The surface this binder covers is a stretch of strands rich in aromatic side chains, bordered by loops and a helix bearing positive charges. It belongs to a bacterial AAA domain-containing protein, and the binder is a helical miniprotein of 63 residues.

Target sequence: MFKRQLKMDLPKHQSAFLWGARQTGKSSFLKSNYPKSIYYDLLDTHELARLSKAPYLLREEILAAPKEQIKKPIIIDEIQKIPELLNEIHWLIENSPAHFILCGSSARKLKTQSTNILGGRAWPFYFSL

Starting binder: ESERKKVLKYNVKQFKKDIKKIKDKEKKKELEKLLKELEKAMEKGEPVKDIIFELMDKLEEAQ

Computed backbone of the complex, before any changes:
Amino acid sequence: MFKRQLKMDLPKHQSAFLWGARQTGKSSFLKSNYPKSIYYDLLDTHELARLSKAPYLLREEILAAPKEQIKKPIIIDEIQKIPELLNEIHWLIENSPAHFILCGSSARKLKTQSTNILGGRAWPFYFSL
Amino acid sequence: ESERKKVLKYNVKQFKKDIKKIKDKEKKKELEKLLKELEKAMEKGEPVKDIIFELMDKLEEAQ
């Protein structure tokens, strides 16, 4: 009971990093467990290009979202593809009720660029199949 | 806190699952040592973040 709740639930209003190899089914897990959450899929080349060119759009879109919707975590899948987005995520965590699940498959790339910005603000979860 | 320890225990369980699958004996040994260091730091209430990221990084390399 207790262990299952930790696996499936974030602490209230807390952000998380969810890491694991690409073939572990992280995207399917997130879509199944958070079907109503705002989902930014950076495997989608249109989204990747859009947010790479203009990271501030993340902030604008989240601030415009209904408050009821952002009570659920905002999911960014493959966050390591746009490390600069972490600056906008940090701002949102500090200046709004938004909280995030940041999913990725390459901790090394993200570690070297920005993970310290969110160090105390996000719980690391390692996803294994 | 208590919630922090529960999240860390989840992570230890998941690391153990993947470390068991590692074929390279030297990499597996290194990962098992890091996991033991993580478990020890958890018991003592010491900082664990760097150990977790090192485990994630080295698992990425070994898989």
């Amino acid at each position: 009971m207790f262990k299952r709740q930790l696996k499936m639930d974030l602490p209230k209003h807390q952000s998380a990093f969810l890491w694991g190899a690409r073939q572990t089914g992280k995207s399917s897990f997130l879509k199944s467990n958070y079907p109503k959450s705002i989902y930014y899929d950076l495997l989608d080349t249109h989204e990747l290009a859009r947010l790479s060119k203009a990271p501030y759009l993340l902030r604008e879109e989240i601030l415009a979202a209904p408050k009821e919707q952002i009570k659920k975590p905002i999911i960014i899948d493959e966050i390591q593809k746009i490390p600069e987005l972490l600056n906008e995520i940090h701002w949102l965590i500090e200046n709004s009720p938004a909280h995030f699940i940041l999913c990725g498959s390459s901790a090394r790339k993200l570690k070297t660029q920005s993970t310290n910005i969110l160090g105390g603000r996000a719980w690391p979860f390692y996803f294994s199949l | 806190e208590s919630e922090r320890k529960k999240v860390l225990k989840y992570n230890v369980k998941q690391f153990k699952k993947d470390i068991k699958k590692i074929k390279d004996k030297e990499k597996k040994k290194e990962l098992e040592k890091l996991l033991k260091e993580l478990e020890k730091a958890m018991e003592k209430g010491e900082p664990v973040k760097d150990i977790i990221f090192e485990l994630m990084d080295k698992l990425e390399e070994a898989q």

Every structure and outcome here is a computed prediction, and none comes from an experiment. Replacements are always in the binder, and each mutant is made from and compared with the reference, the best design so far.

## Positions 6 and 11

The starting binder cannot be placed reliably on the target, so its contacts are unknown. What does Lys6Leu/Asn11Asp, in helix 1, do for it? The mutant ranks lower and is set aside. Its placement is also uncertain, so no contacts explain the drop.

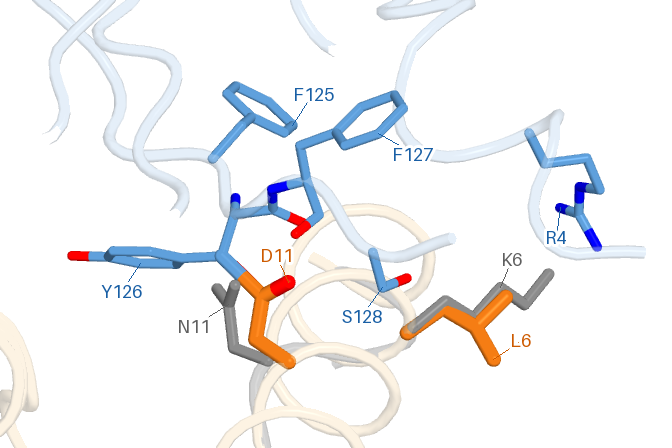
Lys6Leu/Asn11Asp near target Phe125 and Tyr126, with the old binder overlaid on the new pose, old side chains gray, new ones orange and target residues blue. These views use one predicted model apiece and draw its polar contacts as dashes; the text follows the consensus of the predictions, so the two can differ.

## Position 8

What about Leu8Asn, which makes a hydrophobic position of helix 1, with no known partner, polar? It ranks higher and becomes the reference. The binder now has a defined position on the target, yet its Asn8 makes no consistent contact there, leaving the gain unexplained.

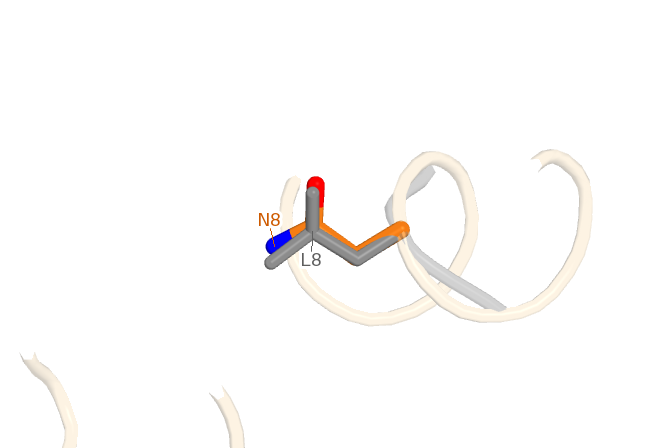
Leu8Asn, with no target residue near enough to draw.

## Positions 3, 7 and 15

Binder Glu3 rests on target Pro11 and Trp123, Val7 on target Trp123 and Phe125, and Phe15 on target Tyr126. How does Glu3Asn/Val7Met/Phe15Leu fare? It is inferior by the score and no longer docks convincingly. Disturbed packing on the aromatic rings is plausible, but no single replacement can be blamed.

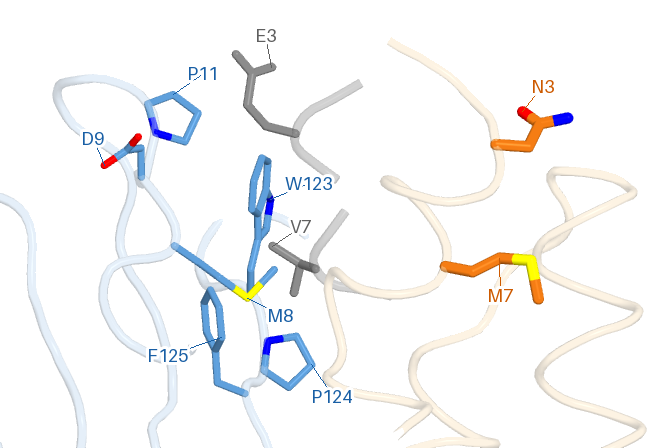
Glu3Asn/Val7Met overlaid on the reference's pose, near target Pro11, Trp123 and Phe125.

## Positions 6, 10 and 11

Binder Lys6 has no regular partner. Its neighbor Tyr10 touches target Gln5, Leu6 and Phe125 and hydrogen-bonds to the target backbone at Tyr126, while binder Asn11 bonds to that backbone at Pro124 and Tyr126. What follows from Lys6Leu/Tyr10His/Asn11Leu?

The mutant ranks far lower and loses its defined placement. A leucine side chain cannot make asparagine's hydrogen bonds, which may be part of the cost.

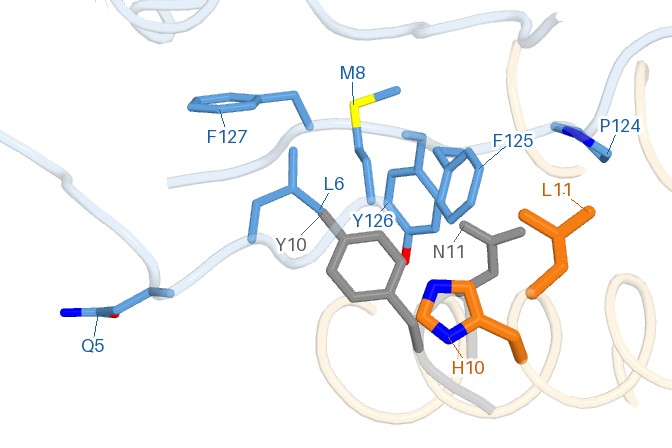
Tyr10His/Asn11Leu beside target Leu6, Pro124, Phe125 and Tyr126.

## Positions 4, 49 and 61

Binder Arg4 lies against target Trp123. In helix 3, Lys49 bonds to the target backbone at Ile117 and Gly119, and Glu61 forms a salt bridge with target Arg108. Does Arg4Glu/Lys49Gln/Glu61Asp matter?

The ranking hardly moves, and the reference stays. The new side chains still reach target Trp123, Ile117 and Arg108, respectively, which probably explains the tie.

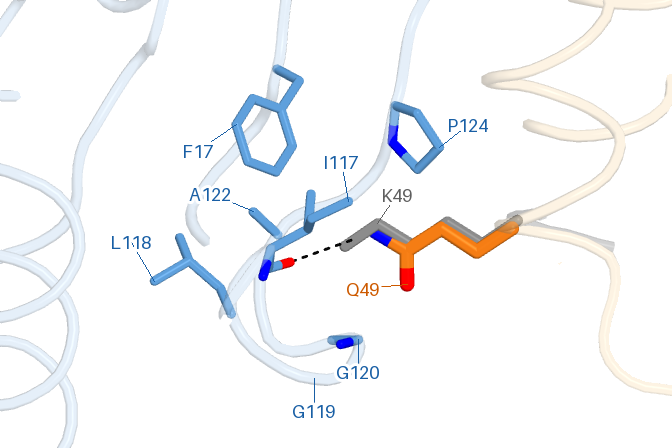
Lys49Gln near target Ile117 and Gly119.

## Positions 3 and 14

Binder Glu3 sits on target Pro11 and Trp123, while binder Gln14 touches target Tyr126 and bonds to target Ser128. Where does Glu3Phe/Gln14Asn land?

It ranks far higher, and both replacements are carried forward. Binder Phe3 nestles among target Leu10, Pro11, Gln14 and Phe125, and the shorter Asn14 bonds to the backbone of target Tyr126. Binder Arg4, Asn8 and Asp18 gain hydrogen bonds to the target's Gly120 backbone, Trp123 and Ser128, respectively. A ring likely suits the largely nonpolar patch better than a carboxylate, though either replacement may contribute.

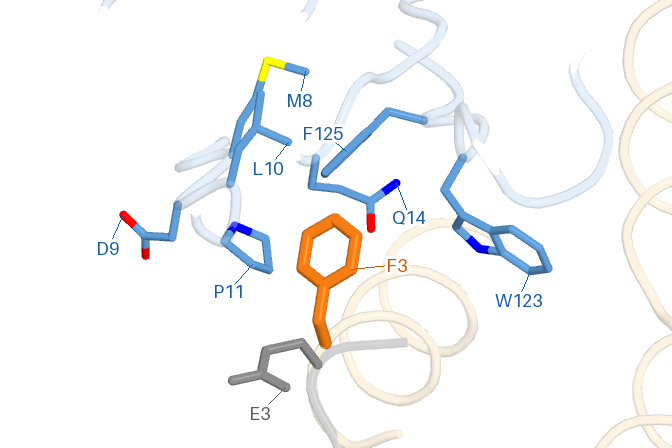
Glu3Phe among target Leu10, Pro11, Gln14 and Phe125.

## Positions 10 and 36

Binder Tyr10 meets target Leu6, Phe125 and the Tyr126 backbone, whereas Lys36, in helix 2, has no lasting contact. What comes of Tyr10Gln/Lys36Ala? It ranks about level and is not kept. The glutamine still touches target Leu6 and bonds to the backbone of target Lys7, perhaps making up for the ring.

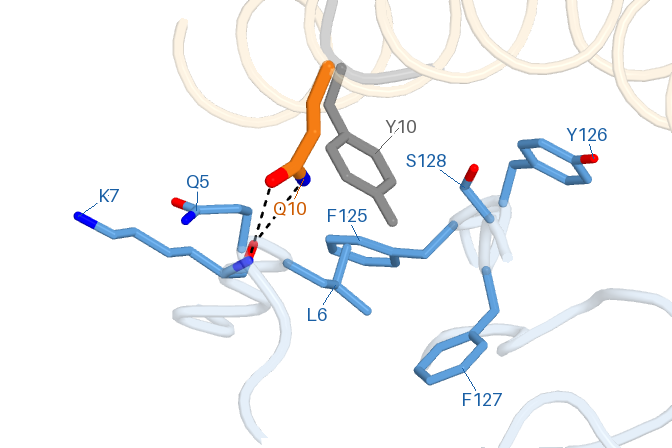
Tyr10Gln near target Leu6, Lys7 and Phe125.

## Positions 4 and 60

Binder Arg4 touches target Trp123 and bonds to the target backbone at Gly120; binder Glu60 does likewise with target Ser106 and Ala107. How does Arg4Tyr/Glu60Ser compare?

The score is essentially unchanged, as is the reference. Tyrosine preserves arginine's contacts and adds a bond to target Gln14, while serine finds the backbone of target Ala21. The exchanges appear to balance.

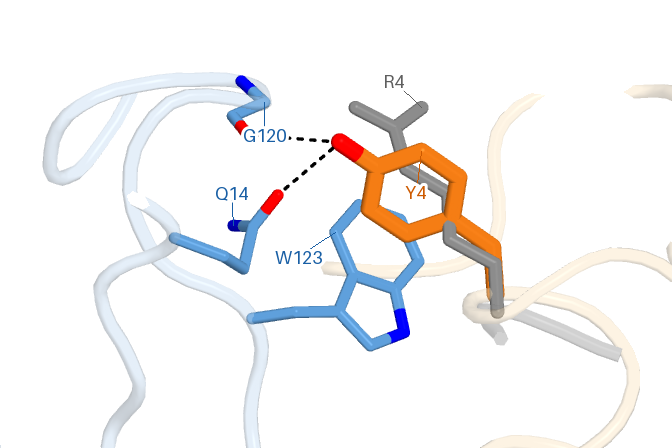
Arg4Tyr with target Gln14, Gly120 and Trp123.

## Positions 4, 7 and 11

Binder Arg4, Val7 and Asn11 line one face of helix 1, meeting target Gly120 and the strand from Trp123 to Tyr126. What would you expect of Arg4Pro/Val7Ile/Asn11Arg? It is predicted to be a far weaker binder, with no dependable docking. Proline may distort the helix, and the larger side chains may crowd the strand.

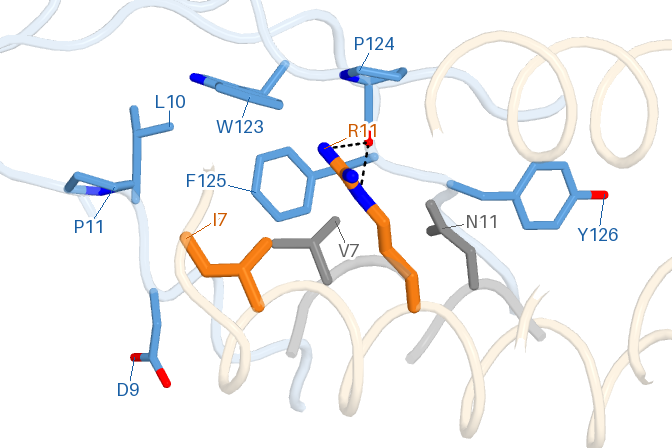
Val7Ile/Asn11Arg along target Trp123, Pro124, Phe125 and Tyr126.

## Positions 10, 53 and 61

Binder Tyr10 lies on target Leu6 and Phe125, Phe53 covers target Phe17 and Pro124, and Glu61 pairs with target Arg108. What does Tyr10His/Phe53Ile/Glu61Lys do?

By the score it is far inferior. Histidine loses target Leu6, isoleucine only grazes target Lys111, and lysine brings a positive charge beside target Arg108. Lost packing and repulsion could both contribute.

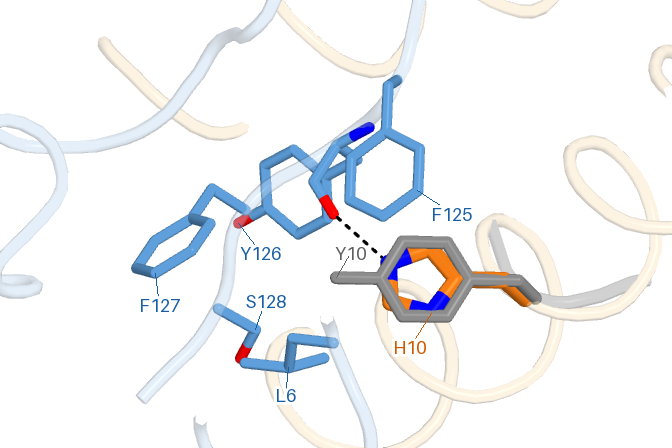
Tyr10His near target Leu6, Phe125 and Tyr126.

## Position 4

What does Arg4Glu do alone, now that the arginine bonds to target Gly120 as well as touching target Trp123? This mutant ranks lower. Glutamate still lies on the ring but cannot donate a hydrogen bond to the backbone, and binder Val7 and Asn8 lose hold of target Trp123. The earlier tie may reflect a reference with fewer bonds here to lose.

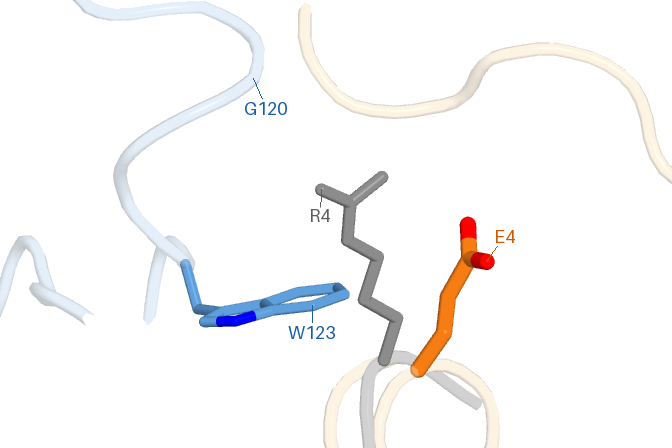
Arg4Glu beside target Gly120 and Trp123.

## Positions 56 and 61

Binder Met56 lies against target Trp19 and Tyr126, and Glu61 bridges to target Arg108. How does the surface receive Met56Arg/Glu61Ile? A far weaker binder is expected. The new arginine touches target Trp19 and Ala107, while isoleucine scarcely reaches target Arg108. A charge in nonpolar surroundings and the missing salt bridge are both plausible causes.

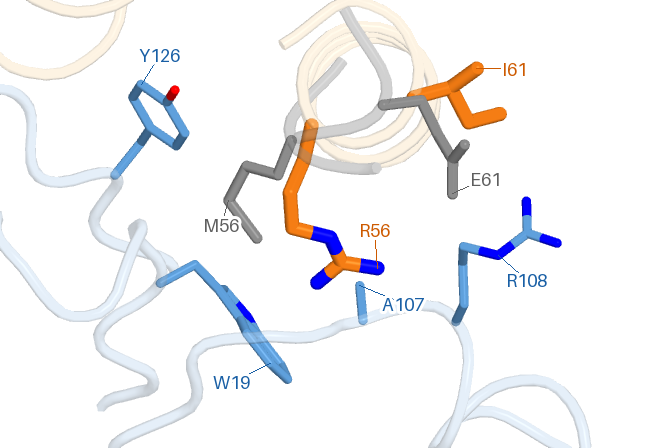
Met56Arg/Glu61Ile with target Trp19, Ala107, Arg108 and Tyr126.

## Position 7

Binder Val7 sits against the rings of target Trp123 and Phe125. What happens with Val7Glu? The design ranks far lower. Glutamate keeps only target Phe125, and binder Arg4 and Asn8 lose their hydrogen bonds. This aromatic spot probably offers a carboxylate little in return for the water it must shed.

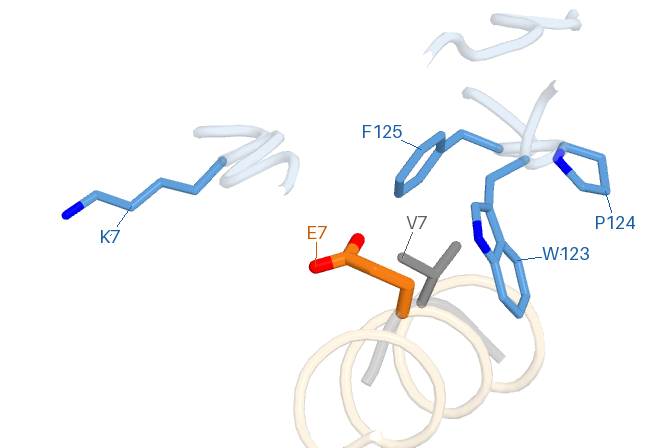
Val7Glu beside target Trp123 and Phe125.

## Positions 4 and 7

And Arg4Asn/Val7Leu, which shortens the residue reaching target Gly120 and enlarges the one on target Trp123 and Phe125? It too is far inferior by the score. Leucine adds a contact with target Pro124, but the bonds to target Gly120 and Trp123 vanish, and binder Asn11 slips off target Phe125. Extra bulk may shift the helix, although its effect cannot be separated from the loss of arginine.

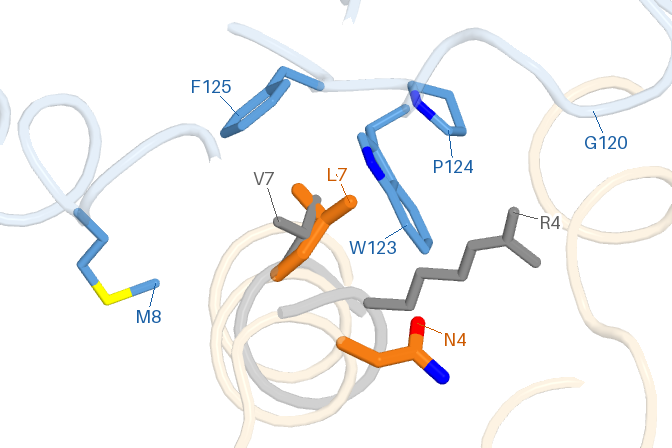
Arg4Asn/Val7Leu near target Gly120, Trp123, Pro124 and Phe125.

## Position 3

Binder Phe3 touches target Leu10, Pro11, Gln14 and Phe125. Where does Phe3Thr rank? Far lower than the reference. Threonine reaches only target Pro11 and Trp123, and binder Arg4 and Asn8 again lose their bonds. This lone replacement suggests that the large ring helps seat the start of helix 1.

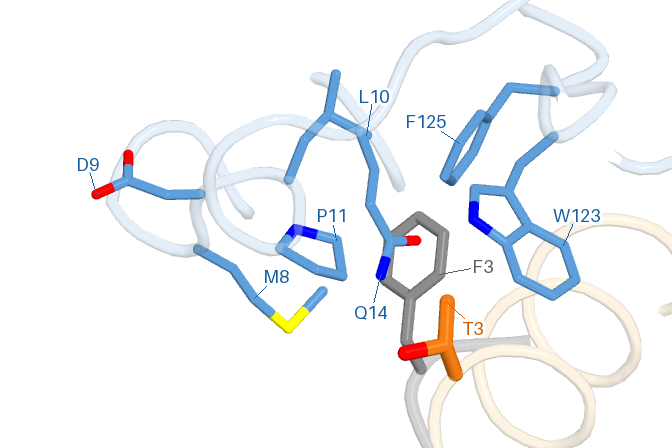
Phe3Thr among target Leu10, Pro11, Trp123 and Phe125.

## Positions 49, 53 and 56

Binder Lys49 touches target Phe17, Trp123 and Pro124 and bonds to the target backbone at Gly119 and Ala122. Binder Phe53 lies on target Phe17 and Pro124, and Met56 on target Trp19 and Tyr126. What does Lys49Met/Phe53Tyr/Met56Ile bring?

It is superior by the score and becomes the reference. Methionine stays on target Trp123 and Pro124, and isoleucine on target Trp19. Tyrosine hydrogen-bonds to target Trp19 and also touches target Ala107, Lys111, Ile117 and Pro124. That wider reach may outweigh the backbone bonds lost at binder positions 4, 10 and 49, but the credit belongs to the set.

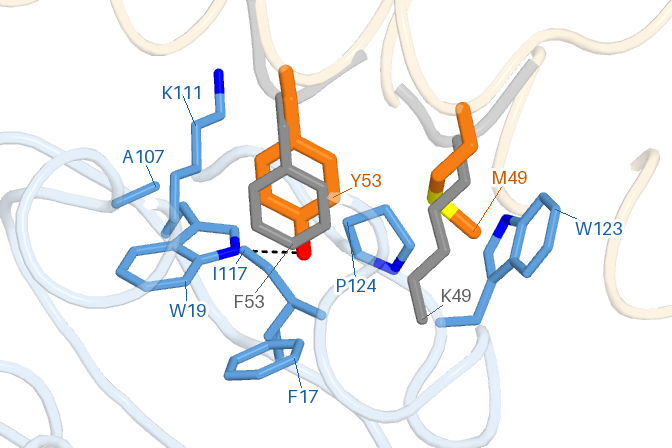
Lys49Met/Phe53Tyr with target Trp19, Lys111, Trp123 and Pro124.

## Position 15

Binder Phe15 touches only target Tyr126. How much does Phe15Asp change? The mutant is expected to bind far more weakly and has no trustworthy placement. A small, charged side chain presumably cannot stand in for packing between rings.

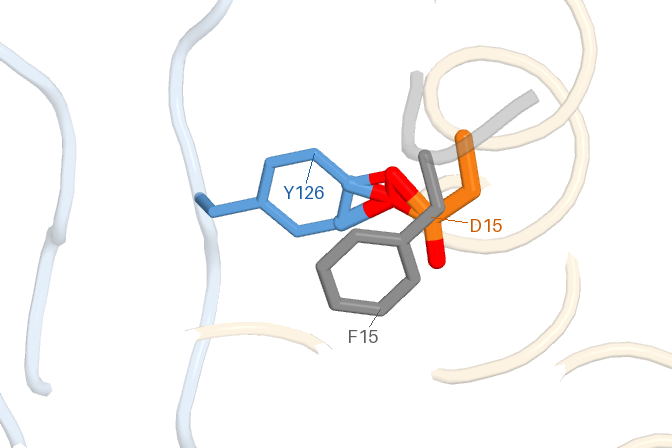
Phe15Asp beside target Tyr126.

## Positions 4, 57 and 59

Binder Arg4 rests on target Trp123, Asp57 touches target Arg108 and forms a salt bridge with target Lys111, and Leu59 meets target Tyr126. What is the verdict on Arg4Leu/Asp57Phe/Leu59Trp?

It ranks far lower. The new side chains retain those neighbors, and tryptophan even bonds to target Tyr126. However, target Lys111 loses both its salt bridge and its contact with binder Tyr53, a possible cost that added bulk does not repay.

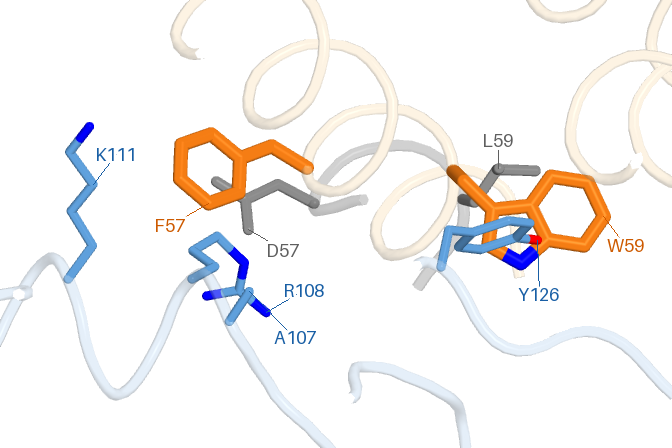
Asp57Phe/Leu59Trp near target Ala107, Arg108, Lys111 and Tyr126.

## What the target wants

The best design carries Glu3Phe/Leu8Asn/Gln14Asn/Lys49Met/Phe53Tyr/Met56Ile. It ranks far higher than the start, and its interface is predicted with confidence.

Final binder: ESFRKKVNKYNVKNFKKDIKKIKDKEKKKELEKLLKELEKAMEKGEPVMDIIYELIDKLEEAQ

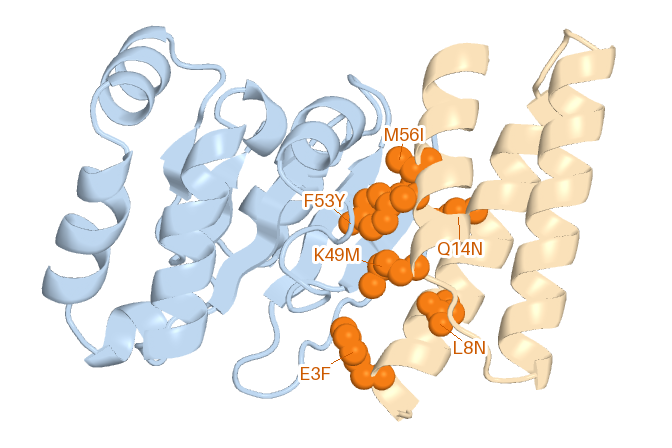
The final complex, with the target pale blue, the binder pale orange and side chains that differ from the start as orange spheres.

In binder helix 1, the predictions favor phenylalanine at 3 and 15 and a compact valine at 7, covering target Pro11 and the aromatic strand. Single replacements support these choices most directly. Asparagines at binder positions 8, 11 and 14 supply hydrogen bonds to target Trp123 and the strand's backbone, though 11 and 14 change only alongside other positions. Binder positions 4 and 10 allow some variety, accepting tyrosine and glutamine, respectively.

In helix 3, the favored combination is Met49, Tyr53 and Ile56 over target Trp19, Trp123 and Pro124, with acidic residues at 57, 60 and 61 facing target Arg108 and Lys111.

The predictions argue against small polar or acidic residues at the hydrophobic anchors of helix 1, and against glutamate at 4. More tentatively, they disfavor extra bulk at binder position 7, replacing Asn11, a charge at 56, and removing the acids at 57 and 61.